The target is the beta domain protein region of a bacterial DNA polymerase.

Target sequence: MNIKVSHAIHKKELLLQYQEQKQKERQLQETALQEAQRLALMLVEQFGIERVYLVGPLAYNKFTAGMKLELALEGIPTGTYASALGYLKQSSTFELDLIDLQQADTWTKLALKEKGKLLAKK

Starting nanobody, numbered sequentially along the chain: QVQLVESGGGLVQAGGSLRLSCAASGRTISDYNMGWFRQAQGKEREFVATITAPDGRTYYTNSVKGRFTISRDDATNTVYLQMNSLKPEDTAIYYCAATRDWSPSGYSYPNWYDYWGQGTQVTVSS

Here is the predicted structure of the unmutated complex.
Amino acid sequence: MNIKVSHAIHKKELLLQYQEQKQKERQLQETALQEAQRLALMLVEQFGIERVYLVGPLAYNKFTAGMKLELALEGIPTGTYASALGYLKQSSTFELDLIDLQQADTWTKLALKEKGKLLAKK
Amino acid sequence: QVQLVESGGGLVQAGGSLRLSCAASGRTISDYNMGWFRQAQGKEREFVATITAPDGRTYYTNSVKGRFTISRDDATNTVYLQMNSLKPEDTAIYYCAATRDWSPSGYSYPNWYDYWGQGTQVTVSS
């Protein structure tokens, strides 16, 4: 095999592997976003939560396998948090982190609310 | 653009100490969350420590808590990792990383950080 031809074949193989990985990452992010939307609607509609924001890696387009879906919750009805968390954990195959904005410190609350994407509201 | 250069690595006996430095240029790091990661041969890059901006909160992986301390010096645009009571298991290439983004759980993942140094080798002999 010609040395120039062998190098070209190896470069094409590396490019194809890169493209396949990027496609898998895009598919994972799209799937995670769809799931976050589904869960956010569930939180508002079934548990009466006022607003749900997408936060963390997925909101920044930095979501990869093994990361948690992070949702920030505003206006959680009294006594509802534990049942909502339990229901969502049984309803989803993604690891979840539900952040109660009311109990976050002021700096964290402002940062998450300012940077988050609103997914659902009453 | 932020450029990061690690230094301070080397060979040290178990139980010893090293201080790693990460010199930043191009922009001030006062607005950046800074992290240290490490990669042992044949393993994936793993989280070691992070320090937030602007409030300076620190987070550590469990295996280094009480032994390692991350700190920042905005006057010299430098982040440090003080490593005490070193163990052979701490042997790795140590990388400095930076991002303006913040997440309660994302900070421990390499994909969270936008800028990386080239790394400095730390070898702990028994």

All structures and effects on binding described here were computed, and none was measured in a laboratory.

The first step made four edits in the binder's CDR3: D101E, S103G, S105K and Y109F. Asp101 had rested on the target's Tyr60 and formed a salt bridge with its Lys62. Both serines had hydrogen-bonded to the target's Glu70, and Tyr109 had lain against its Gly66 and Met67, bonding to the Gly66 backbone. The variant probably bound far worse than the starting design. It could not be placed reliably on the target, perhaps because the loop had lost its hydroxyl groups at all three of those positions.

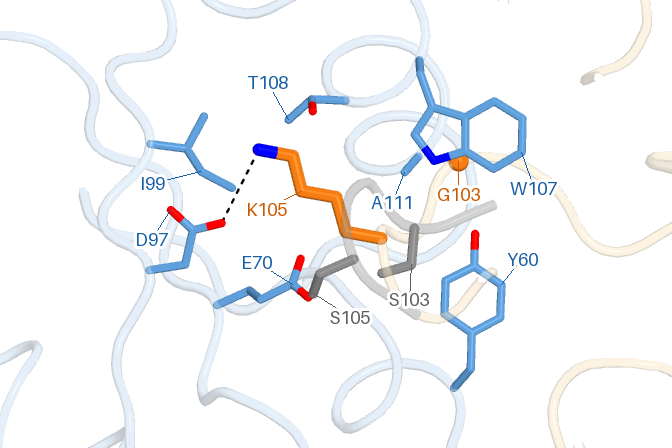
S105K and S103G near the target's Glu70, Asp97 and Ile99, with old side chains gray, new ones orange and target residues blue. Here and below, any dashes link polar atoms that lie close in one sampled model; the text follows the consensus of the predictions, so the two can differ.

Next came P104R and G106R, in CDR3. Pro104 had grazed the target's Glu70 and Ile99, and Gly106 its Pro57 and Glu70. In the presence of these edits, predicted binding appeared greatly diminished. No dependable complex emerged. Arginine might seem suited to a nearby glutamate, but such long side chains may have crowded the loop or altered its turn.

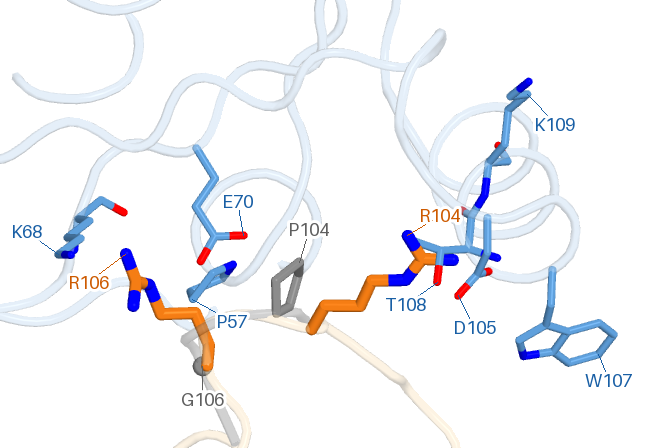
G106R and P104R, overlaid on the earlier pose, near the target's Pro57, Lys68 and Glu70.

The third step combined D55G in CDR2 with R100I, P104T and Y109G in CDR3. Asp55 had brushed the target's Trp107, Arg100 had no lasting contact, and Pro104 and Tyr109 sat as before. Relative to the current lead, still the starting design, the edits made the predicted interaction far weaker. The binding geometry became uncertain, with the loss of the tyrosine ring and added flexibility both plausible causes.

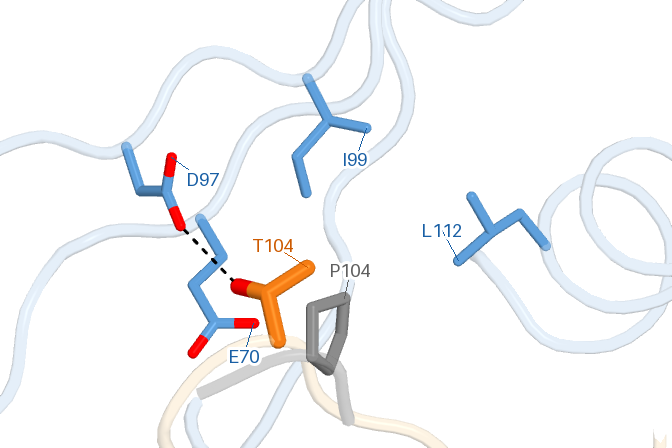
P104T beside the target's Glu70, Asp97 and Ile99.

S103T was then tried alone, adding a methyl group to a serine that bonded to the target's Glu70. With this edit, the binder was predicted to hold the target much less firmly. No reliable arrangement was found. Threonine retains a hydroxyl, so the contacts did not explain the loss, although its branching may have suited this version of the loop poorly.

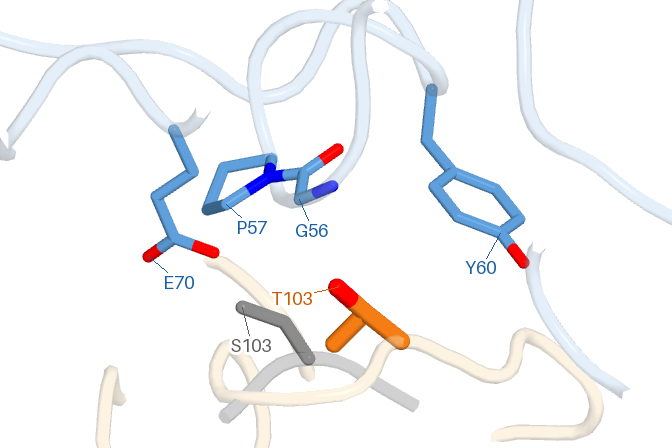
S103T among the target's Gly56, Pro57, Tyr60 and Glu70.

The fifth step paired P104L with S105V. Pro104 had only skimmed the target, whereas Ser105 had bonded to the target's Glu70 through both backbone and side chain. With both edits made, predicted binding was likely to be far poorer. The complex was poorly defined. Valine cannot replace a hydroxyl's bond to a carboxylate, which may have been the difficulty.

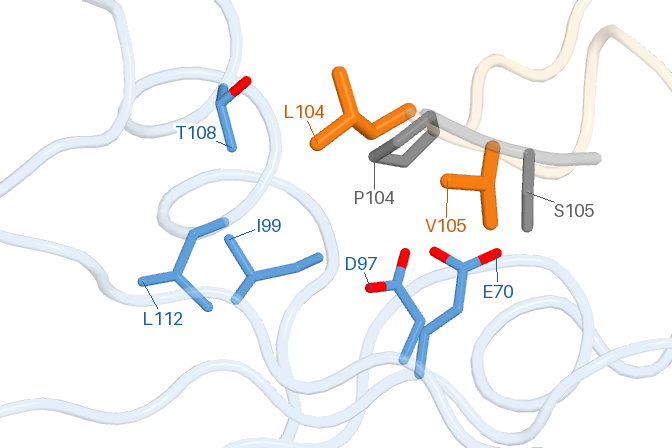
P104L and S105V near the target's Glu70, Asp97 and Ile99.

P54I in CDR2 followed, together with G106A and N111S in CDR3. Pro54 had leaned on the target's Trp107, Gly106 had made only glancing contacts, and Asn111 had bonded to the backbone of the target's Lys62 while touching its Thr64. This variant was predicted to bind better and became the current lead. Ile54 stayed against the target's Trp107, Ala106 brushed its Pro57 and Met67, and Ser111 hydrogen-bonded to its Thr64. The binder's Ser105 lost its backbone bond to Glu70. Slightly fuller nonpolar contact or the new bond may have compensated, but no edit could be credited alone.

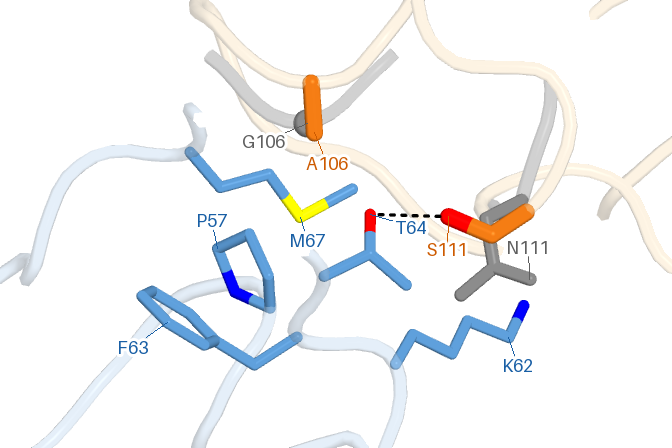
N111S and G106A near the target's Pro57, Lys62, Thr64 and Met67.

The seventh step was W112F, in CDR3. The tryptophan had covered the target's Pro57, Tyr60 and Lys62 and bonded to Lys62 through its backbone. In the presence of W112F, modelled binding appeared enhanced, and the edit was carried forward. Phe112 kept the Tyr60 and Lys62 contacts, including the backbone bond. Elsewhere in the binder, Asp101 gained a salt bridge to the target's Lys115, Trp102 a backbone bond to its Tyr60, and Ser103 contact with its Pro57. The smaller ring probably let the rest of the loop settle more closely.

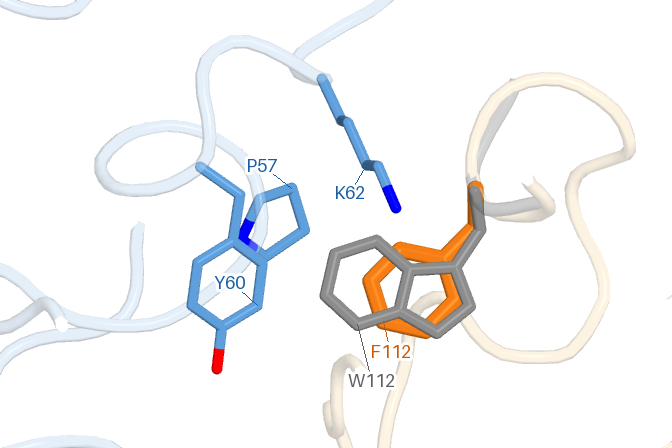
W112F against the target's Pro57, Tyr60 and Lys62.

The next step combined W102Y, S111F and F112W, all in CDR3. Besides its backbone bond to the target's Tyr60, Trp102 had rested on the target's Trp107. Ser111 by now only grazed the target's Lys62, Thr64 and Met67, and Phe112 sat as just described. Relative to the current lead, the predicted interaction was much weaker. No convincing pose remained. The edits undid the preceding gain and put a large ring beside it, possibly overfilling this region.

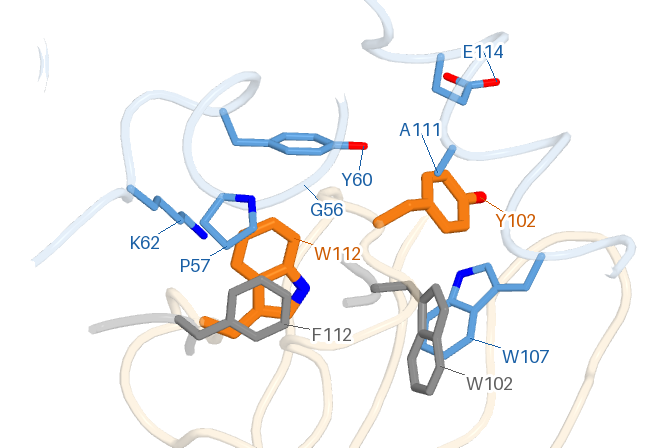
F112W and W102Y near the target's Pro57, Tyr60, Lys62 and Trp107.

I54M and D101N were tried together. Ile54 had lain on the target's Trp107, and Asp101 had touched its Tyr60 and paired with its Lys62 and Lys115. With these edits, the binder was expected to hold the target far less firmly. Its placement became unreliable. Asparagine resembles aspartate in shape but lacks its charge, so lost salt bridges were a likely cause, though the methionine may also have mattered.

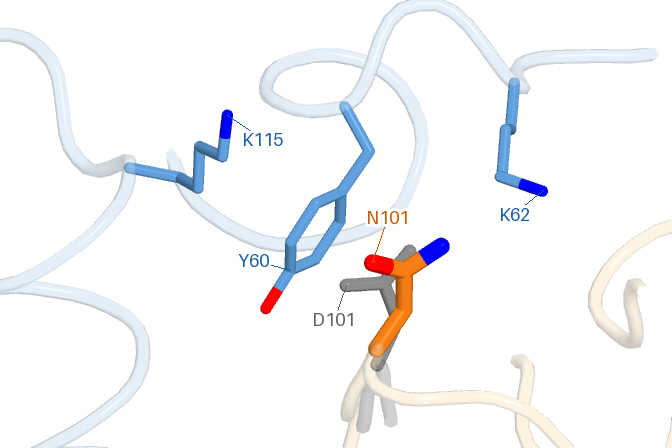
D101N near the target's Tyr60, Lys62 and Lys115.

The tenth step introduced I54P, W102F, Y109E and S111D. Ile54 and Trp102 had both met the target's Trp107, Tyr109 had engaged its Gly66 backbone and Met67, and Ser111 had made only light contacts. On making these edits, predicted binding was likely to be much poorer. No trustworthy complex formed. Placing carboxylates beside a methionine and a backbone loop, while giving up the tyrosine ring, may have been costly.

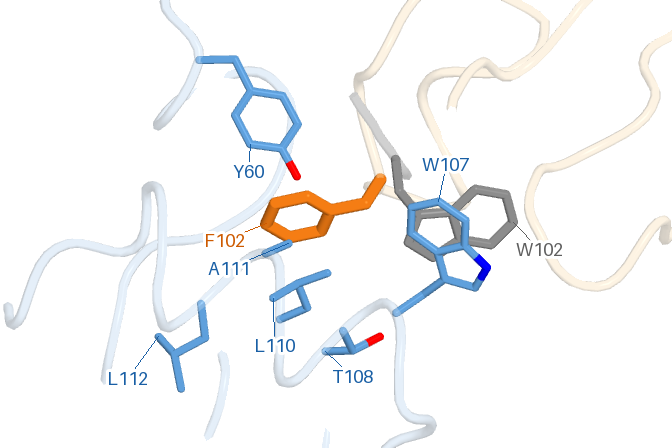
W102F, overlaid on the earlier pose, near the target's Tyr60, Trp107 and Leu112.

W102F and Y109E then appeared with A53S and S111N. Ala53, in CDR2, had been another binder residue resting on the target's Trp107, and the other three sat as before. The variant probably bound far worse than the current lead. Its position was again unresolved. Since residue 111 was now neutral, suspicion shifted toward the shared aromatic edits, although a more polar residue 53 could have contributed.

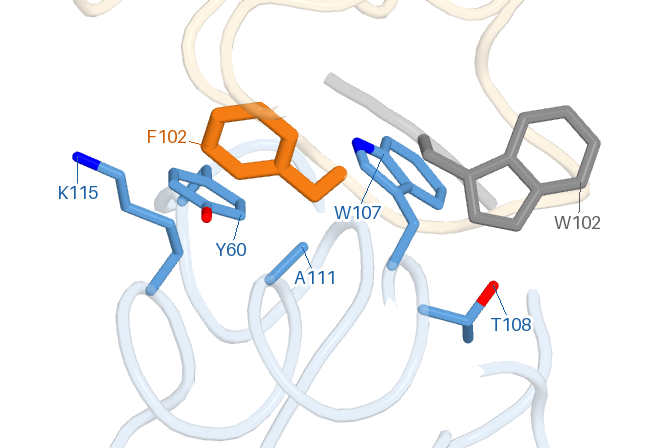
W102F near the target's Tyr60, Trp107 and Ala111.

The twelfth step joined D101E to W102F, Y109E and S111N, lengthening the acid that had paired with the target's Lys62 and Lys115. In the presence of these edits, computed binding appeared sharply diminished. No contacts could be assigned with confidence. W102F and Y109E were common to this step and the previous two, suggesting that at least one was harmful, but they were never separated.

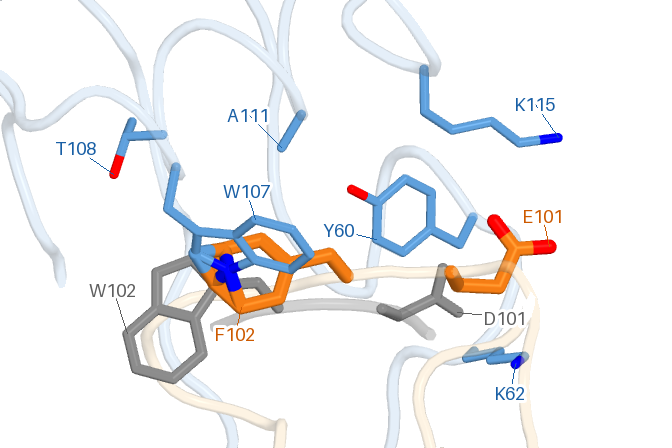
D101E and W102F near the target's Tyr60, Lys62, Trp107 and Lys115.

I54V and R57L came next, both in CDR2. Ile54 had contacted the target's Trp107, and Arg57 had formed a salt bridge with the target's Asp105. Relative to the current lead, the pair made the predicted interaction weaker. Val54 still reached Trp107, but Leu57 found no lasting partner. The missing salt bridge was the most evident explanation, though the shorter valine could have played a part.

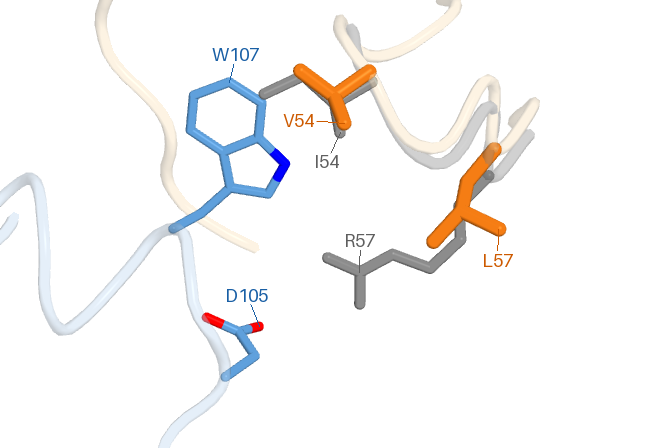
I54V and R57L beside the target's Asp105 and Trp107.

The fourteenth step made S103T, P104L, A106G and S111N. Ser103 had touched the target's Pro57 and bonded to its Glu70, Pro104 had skimmed its Glu70 and Asp97, Ala106 had come to rest on its Pro57 and Met67, and Ser111 was loosely engaged. With these edits, the binder was predicted to hold the target more firmly, and the variant became the current lead.

Thr103 kept the serine's contacts, while Gly106 and Asn111 touched only lightly. Leu104 lay against the target's Asp97 and Ile99 and bonded to its Glu70 through the backbone, which a proline, lacking an amide hydrogen, cannot do as a donor. The binder's Ser105 regained its backbone bond to Glu70 and added a bond to Asp97. This richer network seemingly outweighed the loss of the Asp101 bridge to the target's Lys115, the Trp102 bond to its Tyr60 and a Ser105 contact with its Lys68. S103T and P104L had each appeared in a losing variant, so their effects probably depended on the surrounding loop.

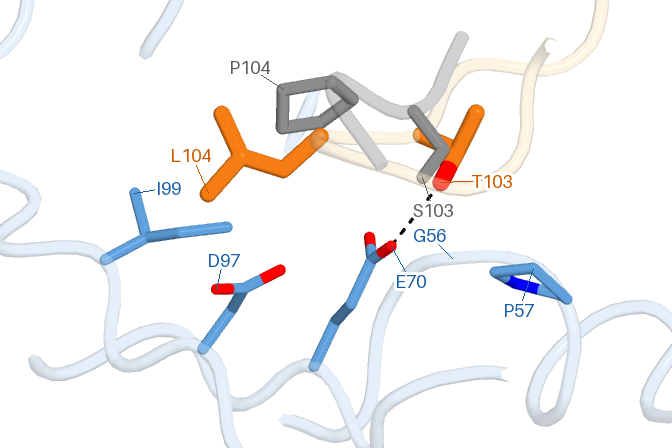
S103T and P104L against the target's Pro57, Glu70, Asp97 and Ile99.

N33R in CDR1 was then combined with I54P. Asn33 had no persistent contact with the target, and Ile54 had rested on the target's Trp107. Once these edits were made, predicted binding was likely to be better, and both were carried forward. Pro54 kept the Trp107 contact, and Arg33 also stayed clear of the target. The contacts did not account for the gain.

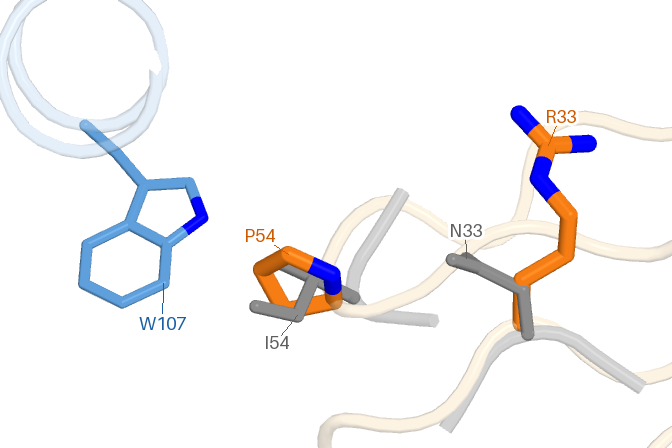
I54P and N33R, shown with the target's Trp107.

The sixteenth step applied W102H, L104R and N111W. In the current lead, Trp102 had lain against the target's Ile99 and Leu112, Leu104 against its Asp97 and Ile99, and Asn111 had bonded to its Lys62 backbone. The variant probably bound far worse. No clear binding mode was found. Polar side chains may have suited the hydrophobic patch badly, and tryptophan may have been too large at 111.

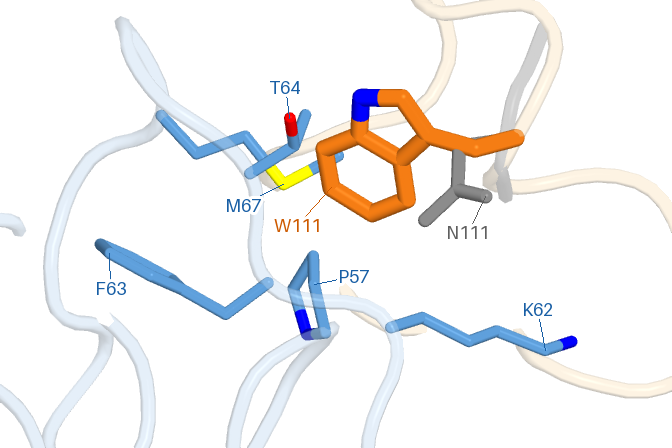
N111W, overlaid on the earlier pose, near the target's Lys62, Thr64 and Met67.

S105D and Y109L followed. Ser105 had bonded to the target's Glu70 and Asp97, and Tyr109 had covered its Thr64 and Met67 while bonding to its Gly66 backbone. In the presence of this pair, predicted binding appeared greatly diminished. The binder could not be positioned with confidence. Aspartate would probably be repelled by the target's acids, and leucine lacks the tyrosine's hydroxyl.

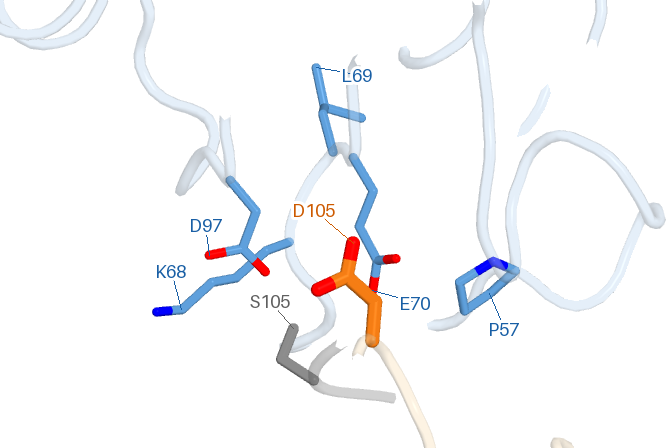
S105D, overlaid on the earlier pose, near the target's Lys68, Glu70 and Asp97.

Another step paired N111W with D114W in CDR3. Both old residues had held the target's Lys62, Asn111 by its backbone and Asp114 through a salt bridge. Relative to the current lead, the edits made the predicted interaction far weaker. No dependable pose remained, plausibly because bulky rings had displaced the lysine's polar partners.

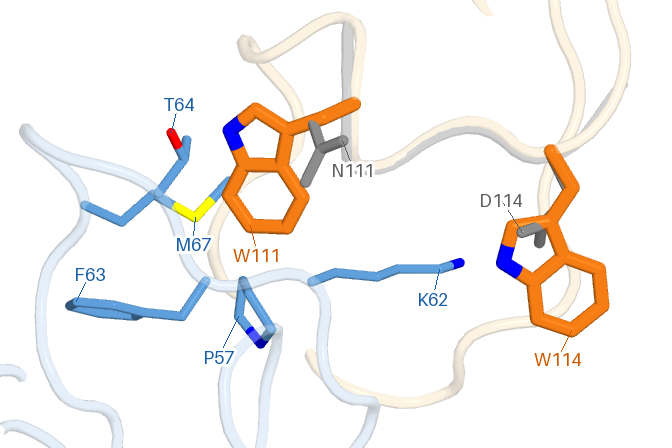
N111W and D114W, overlaid on the earlier pose, near the target's Lys62, Phe63 and Thr64.

The best design overall was the one from the fifteenth step, which differed from the start by N33R, S103T, P104L and W112F. It was predicted to bind far better than the starting nanobody, with a confidently modelled interface.

Final sequence: QVQLVESGGGLVQAGGSLRLSCAASGRTISDYRMGWFRQAQGKEREFVATITAPDGRTYYTNSVKGRFTISRDDATNTVYLQMNSLKPEDTAIYYCAATRDWTLSGYSYPNFYDYWGQGTQVTVSS

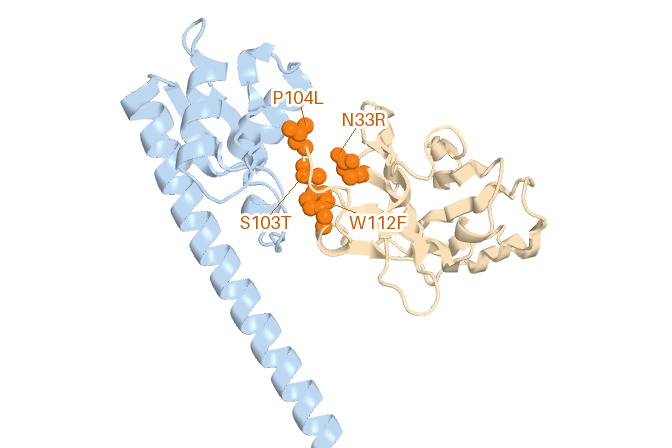
The final complex, with the target pale blue, the binder pale orange and side chains that differ from the start as orange spheres.

The predictions favored an interface carried mainly by CDR3. Around the target's Lys62, they favored aspartates at binder positions 101 and 114, hydrogen bonds from Thr99 and Asn111, and phenylalanine over tryptophan at 112, the only gain traced to a single edit. The target's acidic Glu70 and Asp97 were best met by small hydroxyl side chains at 103 and 105 and by backbone bonds from 104 and 105. Its nonpolar surfaces suited Trp102 and Leu104 near Ile99, Tyr109 over Met67, and proline or isoleucine at 54 against Trp107.

The predictions disfavored variants that replaced the binder's Asp101, Trp102, Ser105 or Tyr109, removed the charge at 57 or 114, put arginine at 104 or 106, or placed a large ring at 111. These warnings all came from combined edits, and the two outcomes with S103T showed that even a conservative change had to be judged within its own loop.